Side-chain replacements in an antibody against a TIGR02450 family Trp-rich protein

Here is our target, a TIGR02450 family Trp-rich protein from Gammaproteobacteria: MNSINPKKLLHSKWTAVQPMDKQKHFEVTRVVFDSKGQIRECMITAAYSGATLLIDWRELQSQERWLQGWR

And here is the antibody Fv we start from: VH: QVQLQQSGPRLVRPSQTLSLTCAISGDSVSNEFAEWSWIRQSPSRGLEWLGRTNVYGSGDDDYAVSVKSRITVNPDTSRNQFTLQLNSVTPEDTALYYCARGYSGEETPLNPFDYWGQGTLVTVSS VL: QSALTQPASVSGSPGQSITISCTGTSSVKINDSYVSWYQQHPDKAPKVLLYEDSKRASGVSSRFSGSKSGNTASLTISGLQAEDQADYHCSSYFVGKGWVFGGGTKLTVL

Predicted structure:
């Protein structure tokens, strides 16, 4: 659903469709690639709290859960 | 080995635009794992990050709040360099300016500012 | 004033260990962010020492180590040497602000 270029994922901005614990705006703050060019690690950081979460980057593809940008 | 070579004027008059260039050897300005930044240093503010190339499509936070209305940082792939444009300068923009690379590549965690240019002292004065 | 607080100066004698702190504020926390450390000798560009709180950059002596506990990061220099006399800066990235540097710490080796 969301079109994602993995090489442009770092510092991308996202809005959780259902805010959890008052946190709806996030930025991808860490992306690590393996030797095959695939994402091995992805972290998002909540703009409100600074809390950082490890995430499977493919979860961001779901338009039911994530919108691109801070909306 | 990555090397960053800076060039630009050392004296700029108030209200003019400060323009600096950072030439890259040993890497590409288009390196998708690199973040190319400008950082300045003054006795009153210490080290101050100004902005980065917008290689990840982010936006409003590619530039420090203090300068975001006046700054542009642009890549130039044909010359393998990136530039700083800081408009409407005042004497408070007098500082030692650095360019720097931040790198986060394959099996290499983000290593902010692993290579720095030599520095350019810019004086803003009448 | 910087959102990352460092002591203005520290001192130590050759052979001793010293620690330089870097502390976030209540609103700009480093608990979940990575801290990097830079050494700067007079008239030189900063040089990265540590990244991701505790990882040494290439060619950096094992005398330099880093840690972070809660909202405070620490740089420790063991076996202090005269050439360690320099300024030391911490830095971290904050969503909405970008990269921020600490105010810097001048280390004097006596």
């Amino acid at each position: 659903m969301n079109s994602i270029n993995p090489k442009k994922l770092l510092h991308s901005k996202w809005t959780a469709v259902q805010p959890m614990d008052k946190q709806k705006h996030f930025e991808v703050t860490r992306v690590v690639f393996d030797s095959k060019g695939q994402i091995r690690e992805c972290m998002i950081t909540a703009a409100y709290s600074g809390a950082t979460l490890l995430i499977d980057w493919r979860e961001l593809q779901s338009q039911e859960r994530w919108l691109q940008g801070w909306r | 080995q990555v090397q960053l070579q800076q060039s630009g004027p050392r004296l700029v008059r108030p209200s003019q635009t400060l323009s600096l260039t950072c030439a890259i050897s040993g890497d590409s300005v288009s390196n998708e794992f690199a973040e190319w930044s400008w950082i300045r240093q003054s006795p009153s503010r210490g080290l101050e990050w100004l902005g980065r190339t917008n290689v990840y499509g982010s936006g409003d936070d590619d530039y420090a709040v203090s300068v975001k209305s006046r700054i542009t940082v642009n890549p130039d792939t044909s010359r393998n360099q990136f530039t700083l444009q800081l408009n409407s300068v005042t004497p408070e923009d007098t500082a030692l300016y650095y360019c720097a690379r931040g790198y986060s590549g394959e099996e290499t965690p983000l290593n902010p500012f692993d290579y720095w240019g030599q520095g350019t002292l810019v004086t803003v004065s009448s | 004033q910087s959102a990352l607080t460092q002591p203005a100066s520290v001192s130590g004698s050759p052979g001793q260990s010293i620690t330089i702190s870097c502390t976030g504020t209540s609103s700009v926390k480093i608990n979940d962010s990575y801290v990097s450390w830079y050494q700067q000798h007079p008239d030189k560009a900063p040089k990265v020492l540590l990244y991701e709180d505790s990882k040494r950059a290439s060619g950096v002596s094992s005398r330099f180590s880093g840690s972070k506990s809660g909202n405070t990061a620490s740089l420790t220099i063991s076996g202090l040497q005269a050439e360690d006399q320099a300024d030391y800066h911490c830095s971290s990235y904050f969503v909405g602000k970008g990269w921020v540097f600490g105010g810097g710490t001048k280390l004097t080796v006596l």

The site is mostly strands, with loops at their edges. Heavy E35, heavy R52, heavy Y56 and light Y93 gather around target H11. Heavy E107 pairs its backbone with target F33, while light Y34 and light E52 meet target R30.

Antibody residues are always labelled heavy or light, the rest belong to the target, and numbering is sequential along each chain. All the structures and binding effects come from computation, not experiment. Each trial is compared with the best design so far, the incumbent.

Trial 1. We begin with heavy E32W and light V95T, which together are predicted to impair binding severely. In the incumbent, heavy E32 in CDR-H1 lies against target K7, and light V95 in CDR-L3 nestles among E27, T45, A47 and W70. The variant cannot be placed reliably, so added bulk at the first site or added polarity at the second could be responsible.

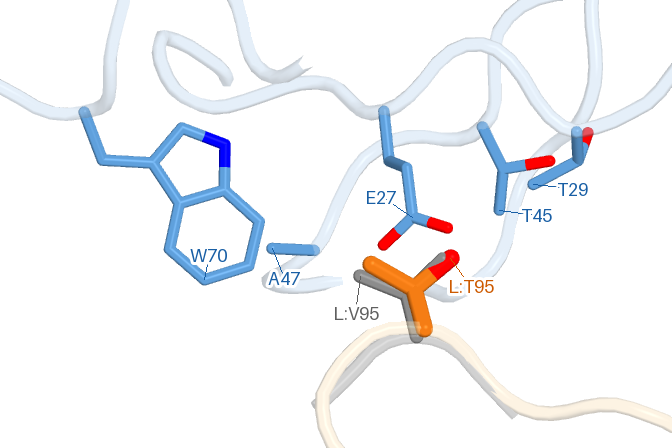
Light V95T overlaid on the incumbent's pose, with the old side chain gray, the new one orange, and target E27, T45, A47 and W70 blue. Each close-up shows one of several predicted models, with close polar atoms joined by dashes; the text goes by what most predictions agree on, which may be fewer bonds.

Trial 2. Heavy E35Q, in CDR-H1, gives a predicted gain. Glutamine keeps the hydrogen bond that glutamate makes to target H11, while heavy F33 picks up contact with K7 and light W99 with H11. A neutral amide may be easier to bury here than a charge. This variant becomes the incumbent.

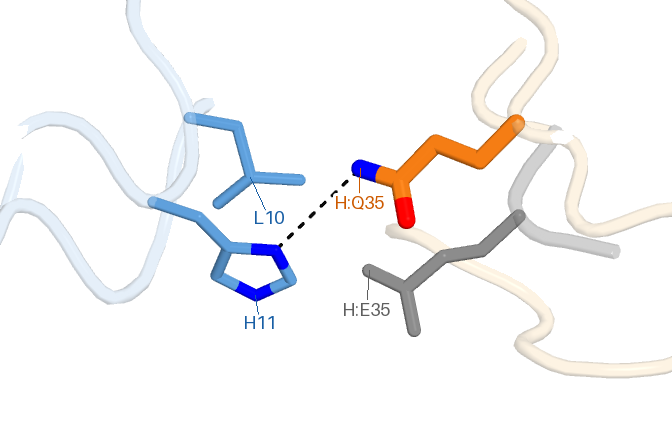
Heavy E35Q beside target L10 and H11.

Trial 3. With light G96H, predicted binding is essentially unchanged. This CDR-L3 glycine only grazes target E27 and W70, whereas histidine rests against A47 and W70 and hydrogen-bonds to the A47 backbone. Notice that extra contacts need not bring an advantage. We keep the glycine.

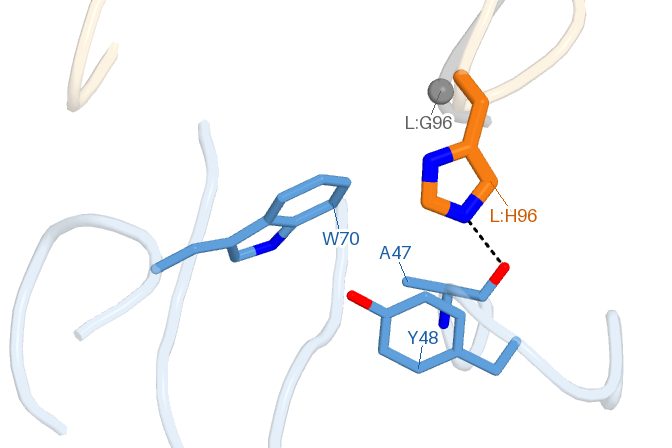
Light G96H with target A47, Y48 and W70.

Trial 4. Pairing heavy E32Q with heavy G57L makes predicted binding much weaker. The first replacement removes the charge behind a salt bridge to target K7. The second puts leucine in CDR-H2, where glycine has no stable target contact but may help the loop turn. No dependable structure emerges, and we cannot separate the two effects.

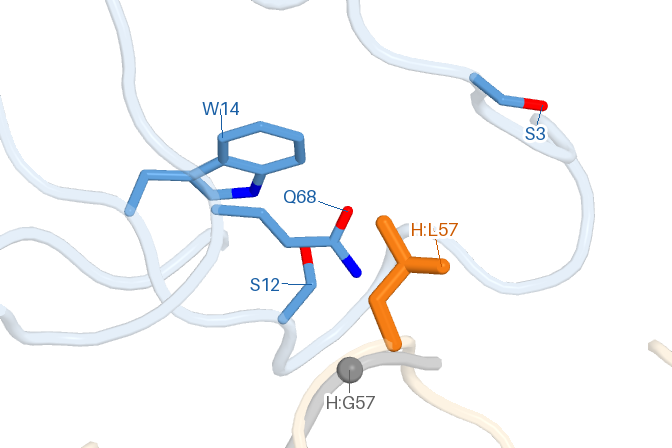
Heavy G57L overlaid on the incumbent's pose, near target S3, S12, W14 and Q68.

Trial 5. For heavy F33I, the predicted effect is negative. The CDR-H1 phenylalanine leans on target K7 and target F33, but isoleucine merely brushes K7. Although new hydrogen bonds form nearby, heavy E107 loses its backbone pairing with target F33. The aromatic ring may help hold that strand in position against the antibody.

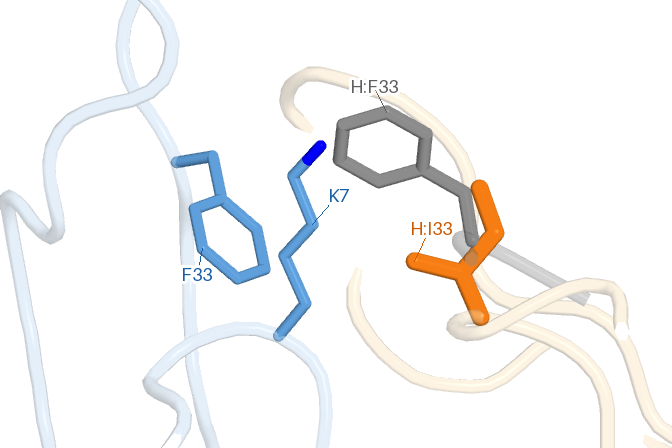
Heavy F33I with target K7 and F33.

Trial 6. Now heavy E32Q comes with heavy E107W, and the predicted loss is large. Heavy E107, in CDR-H3, bonds to the backbones of target F33 and S35, touches D34 and forms a salt bridge with R40. The variant has no trustworthy pose. Removing the charged partners of both K7 and R40 is a plausible cause, as is tryptophan's size.

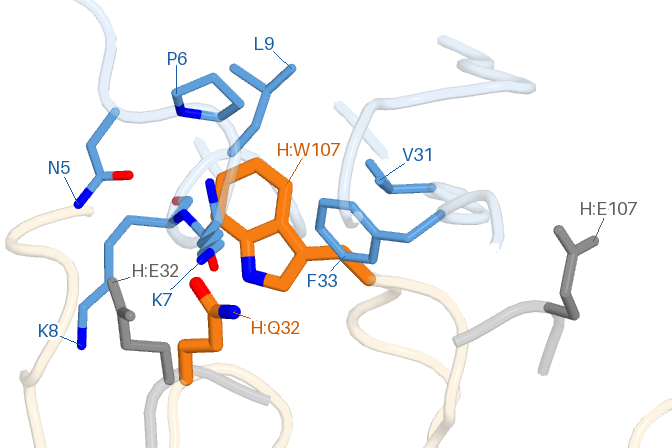
Heavy E107W and heavy E32Q overlaid on the incumbent's pose, with target K7, K8, V31 and F33.

Trial 7. Predicted affinity is lower with heavy S58Y and heavy T108M. In CDR-H2, tyrosine reaches target K8, S12 and Q68, where serine only skims K13. In CDR-H3, methionine gives up threonine's faint contact with V32, and heavy E107 comes off D34. Those losses may outweigh the new packing, but the contacts do not settle it.

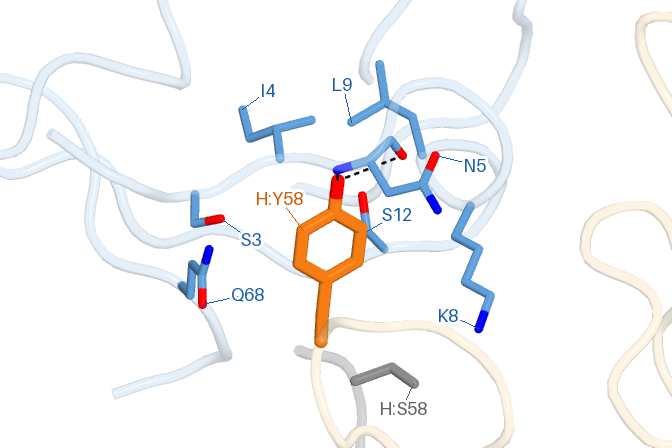
Heavy S58Y near target K8, S12 and Q68, with the incumbent overlaid on the new pose.

Trial 8. Heavy Q35Y is predicted to impair binding greatly. The glutamine hydrogen-bonds to target H11, and with tyrosine no convincing complex appears. Since glutamate and glutamine both make that bond, the likely problem is fitting a long, rigid ring into their space.

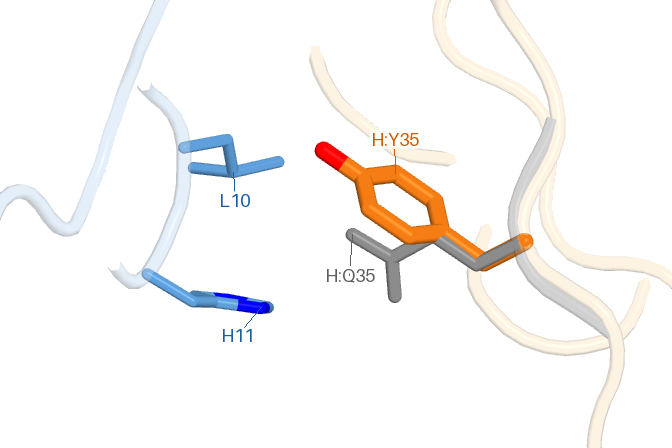
Heavy Q35Y overlaid on the incumbent's pose, beside target L10 and H11.

Trial 9. Heavy Y56R plus light E52A brings a steep predicted loss. The tyrosine lies against target K8 and S12 and hydrogen-bonds to Q68 and the S3 backbone, while light E52 in CDR-L2 forms a salt bridge with R30. The new pose is uncertain. Either placing arginine near a lysine or deleting the bridge could be costly.

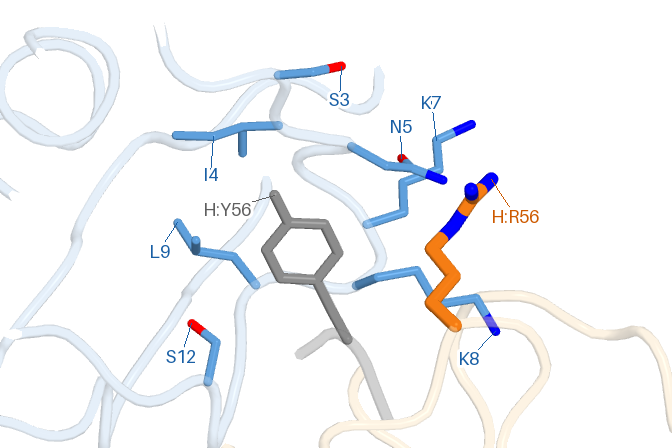
Heavy Y56R overlaid on the incumbent's pose, among target S3, K7, K8 and S12.

Trial 10. With heavy E106W and heavy P109D, both in CDR-H3, predicted affinity is far lower. The glutamate sits against target S35, and the proline lightly touches R30 and V32. An oversized ring or a charge beside that valine might be at fault, but we have no reliable structure to tell us.

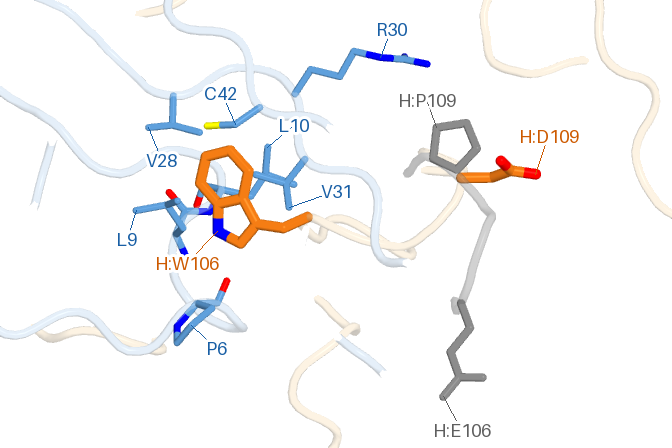
Heavy E106W and heavy P109D overlaid on the incumbent's pose, with target L9, L10, R30 and V31.

Trial 11. Heavy P109G and light Y34F together are predicted to improve binding. Glycine remains at the fringe of target R30 through V32, and the CDR-L1 ring still lies on R30 without its hydroxyl. Light E52 gains packing against R30 and light D32 bonds to the T52 backbone, though light W99 leaves H11 and positive light K55 nears R30. The light chain may be seated better, but neither replacement can claim that alone. We carry both forward.

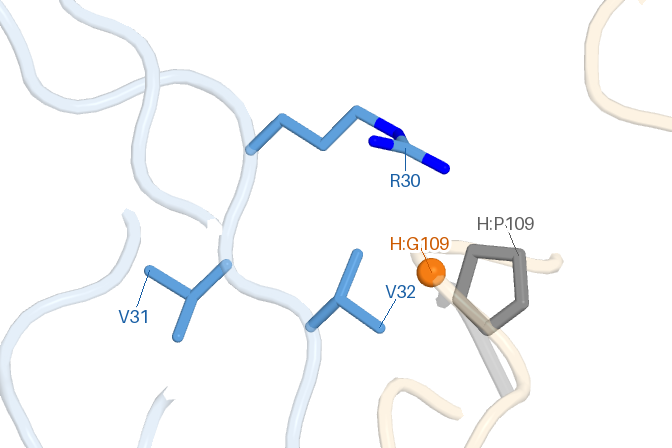
Heavy P109G alongside target R30, V31 and V32.

Trial 12. The predicted effect of light Y93H is strongly negative. This CDR-L3 tyrosine contacts target H11, E27 and T29 and hydrogen-bonds to E27. With histidine the complex is poorly defined, perhaps because the shorter ring cannot supply both the packing and the bond.

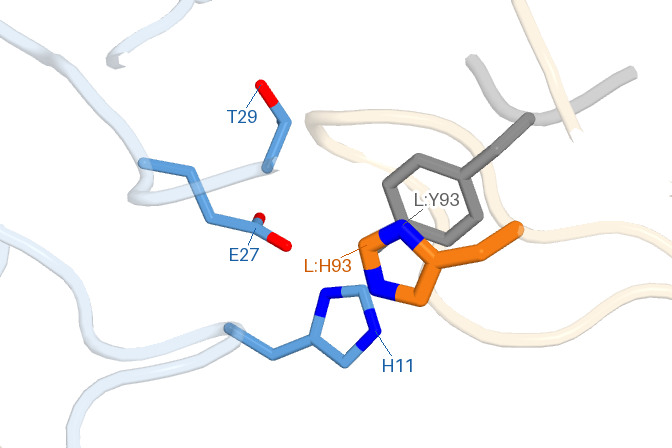
Light Y93H with target H11, E27 and T29.

Trial 13. Take heavy S104G with heavy E106F, and predicted binding is stronger. The serine's marginal contacts disappear, and phenylalanine takes over the packing against target S35. Between them, heavy G105 gains a backbone hydrogen bond with target F33, while heavy E107 adds packing against S35 and bonds through its backbone to R40. Some light-chain contacts slip, but closer pairing of CDR-H3 with the strand seems to compensate. Both replacements join the incumbent.

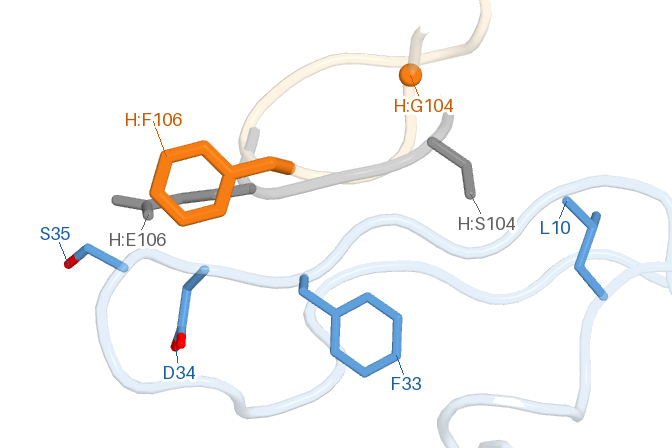
Heavy E106F and heavy S104G with target L10, F33, D34 and S35.

Trial 14. Heavy G109E leaves predicted binding far weaker. Glycine hardly touches target R30 and V32, and you might expect glutamate to pair with the arginine. Yet no credible pose results. The loop may lack room for the side chain or tolerate its charge poorly.

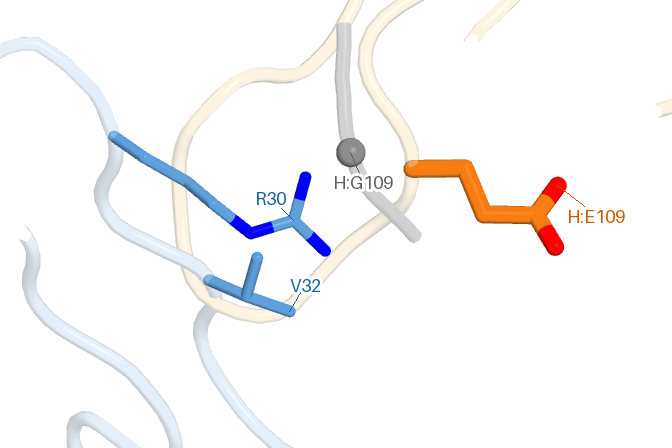
Heavy G109E overlaid on the incumbent's pose, near target R30 and V32.

Trial 15. Combining heavy G57L and heavy E107L gives a large predicted loss. The glycine now skirts target H11 through K13, and the glutamate engages F33, D34, S35 and R40. Leucine could in principle keep the backbone bonds, but the variant cannot be positioned with confidence, and either replacement may be to blame.

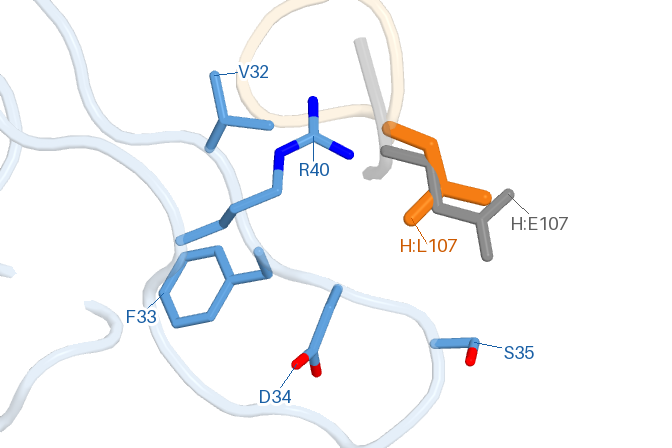
Heavy E107L overlaid on the incumbent's pose, with target F33, D34, S35 and R40.

Trial 16. Predicted affinity is much lower for heavy F33S. Phenylalanine rests on target F33, whereas serine finds no lasting partner. The antibody shifts, separating heavy E32 from K7 and heavy F106 from S35. Taken with the isoleucine result, this suggests that the ring anchors the arrangement.

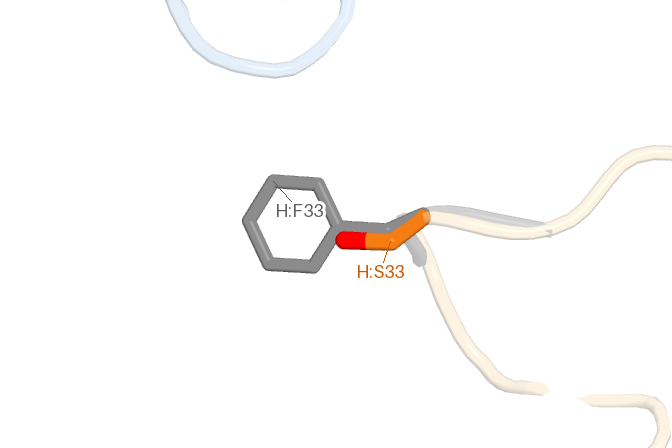
Heavy F33S, with the incumbent overlaid on the new pose and no target residue near enough to draw.

Trial 17. Heavy G105N is predicted to impair binding sharply. Glycine pairs backbone to backbone with target F33, but asparagine bonds to the S49 backbone in a different pose altogether. The original pairing probably depends on glycine's small size or conformational freedom, so its new bond looks like a poor exchange.

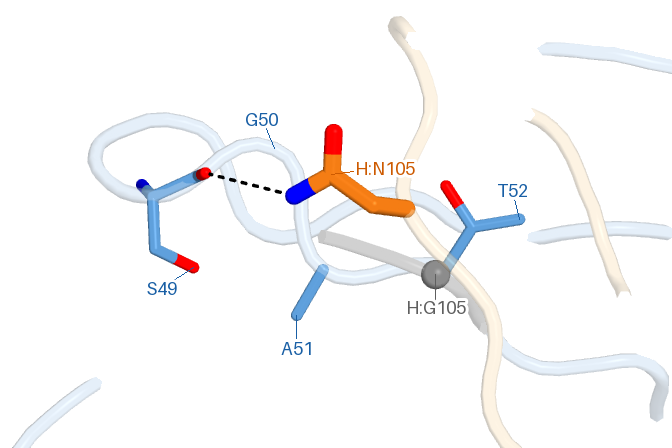
Heavy G105N near target S49 through T52, with the incumbent overlaid on the new pose.

Our best design is therefore the one from trial 13, carrying heavy E35Q, heavy S104G, heavy E106F, heavy P109G and light Y34F. Its predicted binding is much stronger than the starting design's, and its interface is modelled with confidence.

Here is its sequence: VH: QVQLQQSGPRLVRPSQTLSLTCAISGDSVSNEFAQWSWIRQSPSRGLEWLGRTNVYGSGDDDYAVSVKSRITVNPDTSRNQFTLQLNSVTPEDTALYYCARGYGGFETGLNPFDYWGQGTLVTVSS VL: QSALTQPASVSGSPGQSITISCTGTSSVKINDSFVSWYQQHPDKAPKVLLYEDSKRASGVSSRFSGSKSGNTASLTISGLQAEDQADYHCSSYFVGKGWVFGGGTKLTVL

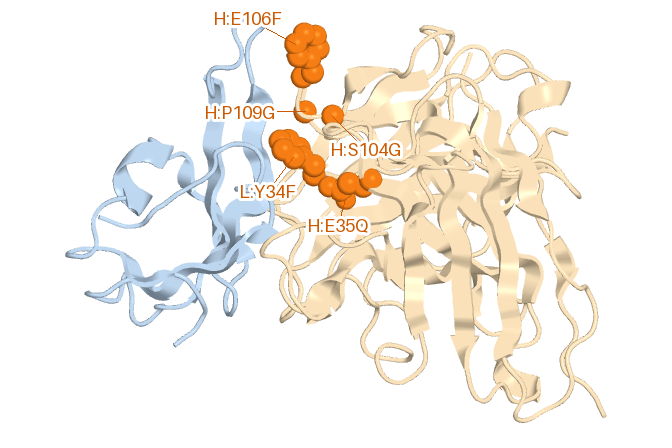
The whole final complex, with the target pale blue, the antibody pale orange and the side chains that differ from the start as orange spheres.

So what does this target want? The predictions favor aromatic rings at heavy 33, against target F33, and at light 93, where tyrosine also bonds to E27. Beside H11 they prefer a neutral amide at heavy 35. They favor a CDR-H3 that pairs its backbone with target F33 through heavy G105 and heavy E107.

Evidence from paired replacements is less direct. It supports glycines at heavy 104 and 109, phenylalanines at heavy 106 and light 34, valine at light 95, and acids at heavy 32 and light 52 facing K7 and R30. The predictions warn against losing the ring at heavy 33, shortening light Y93, or crowding heavy 35, 105 and 109 with larger side chains.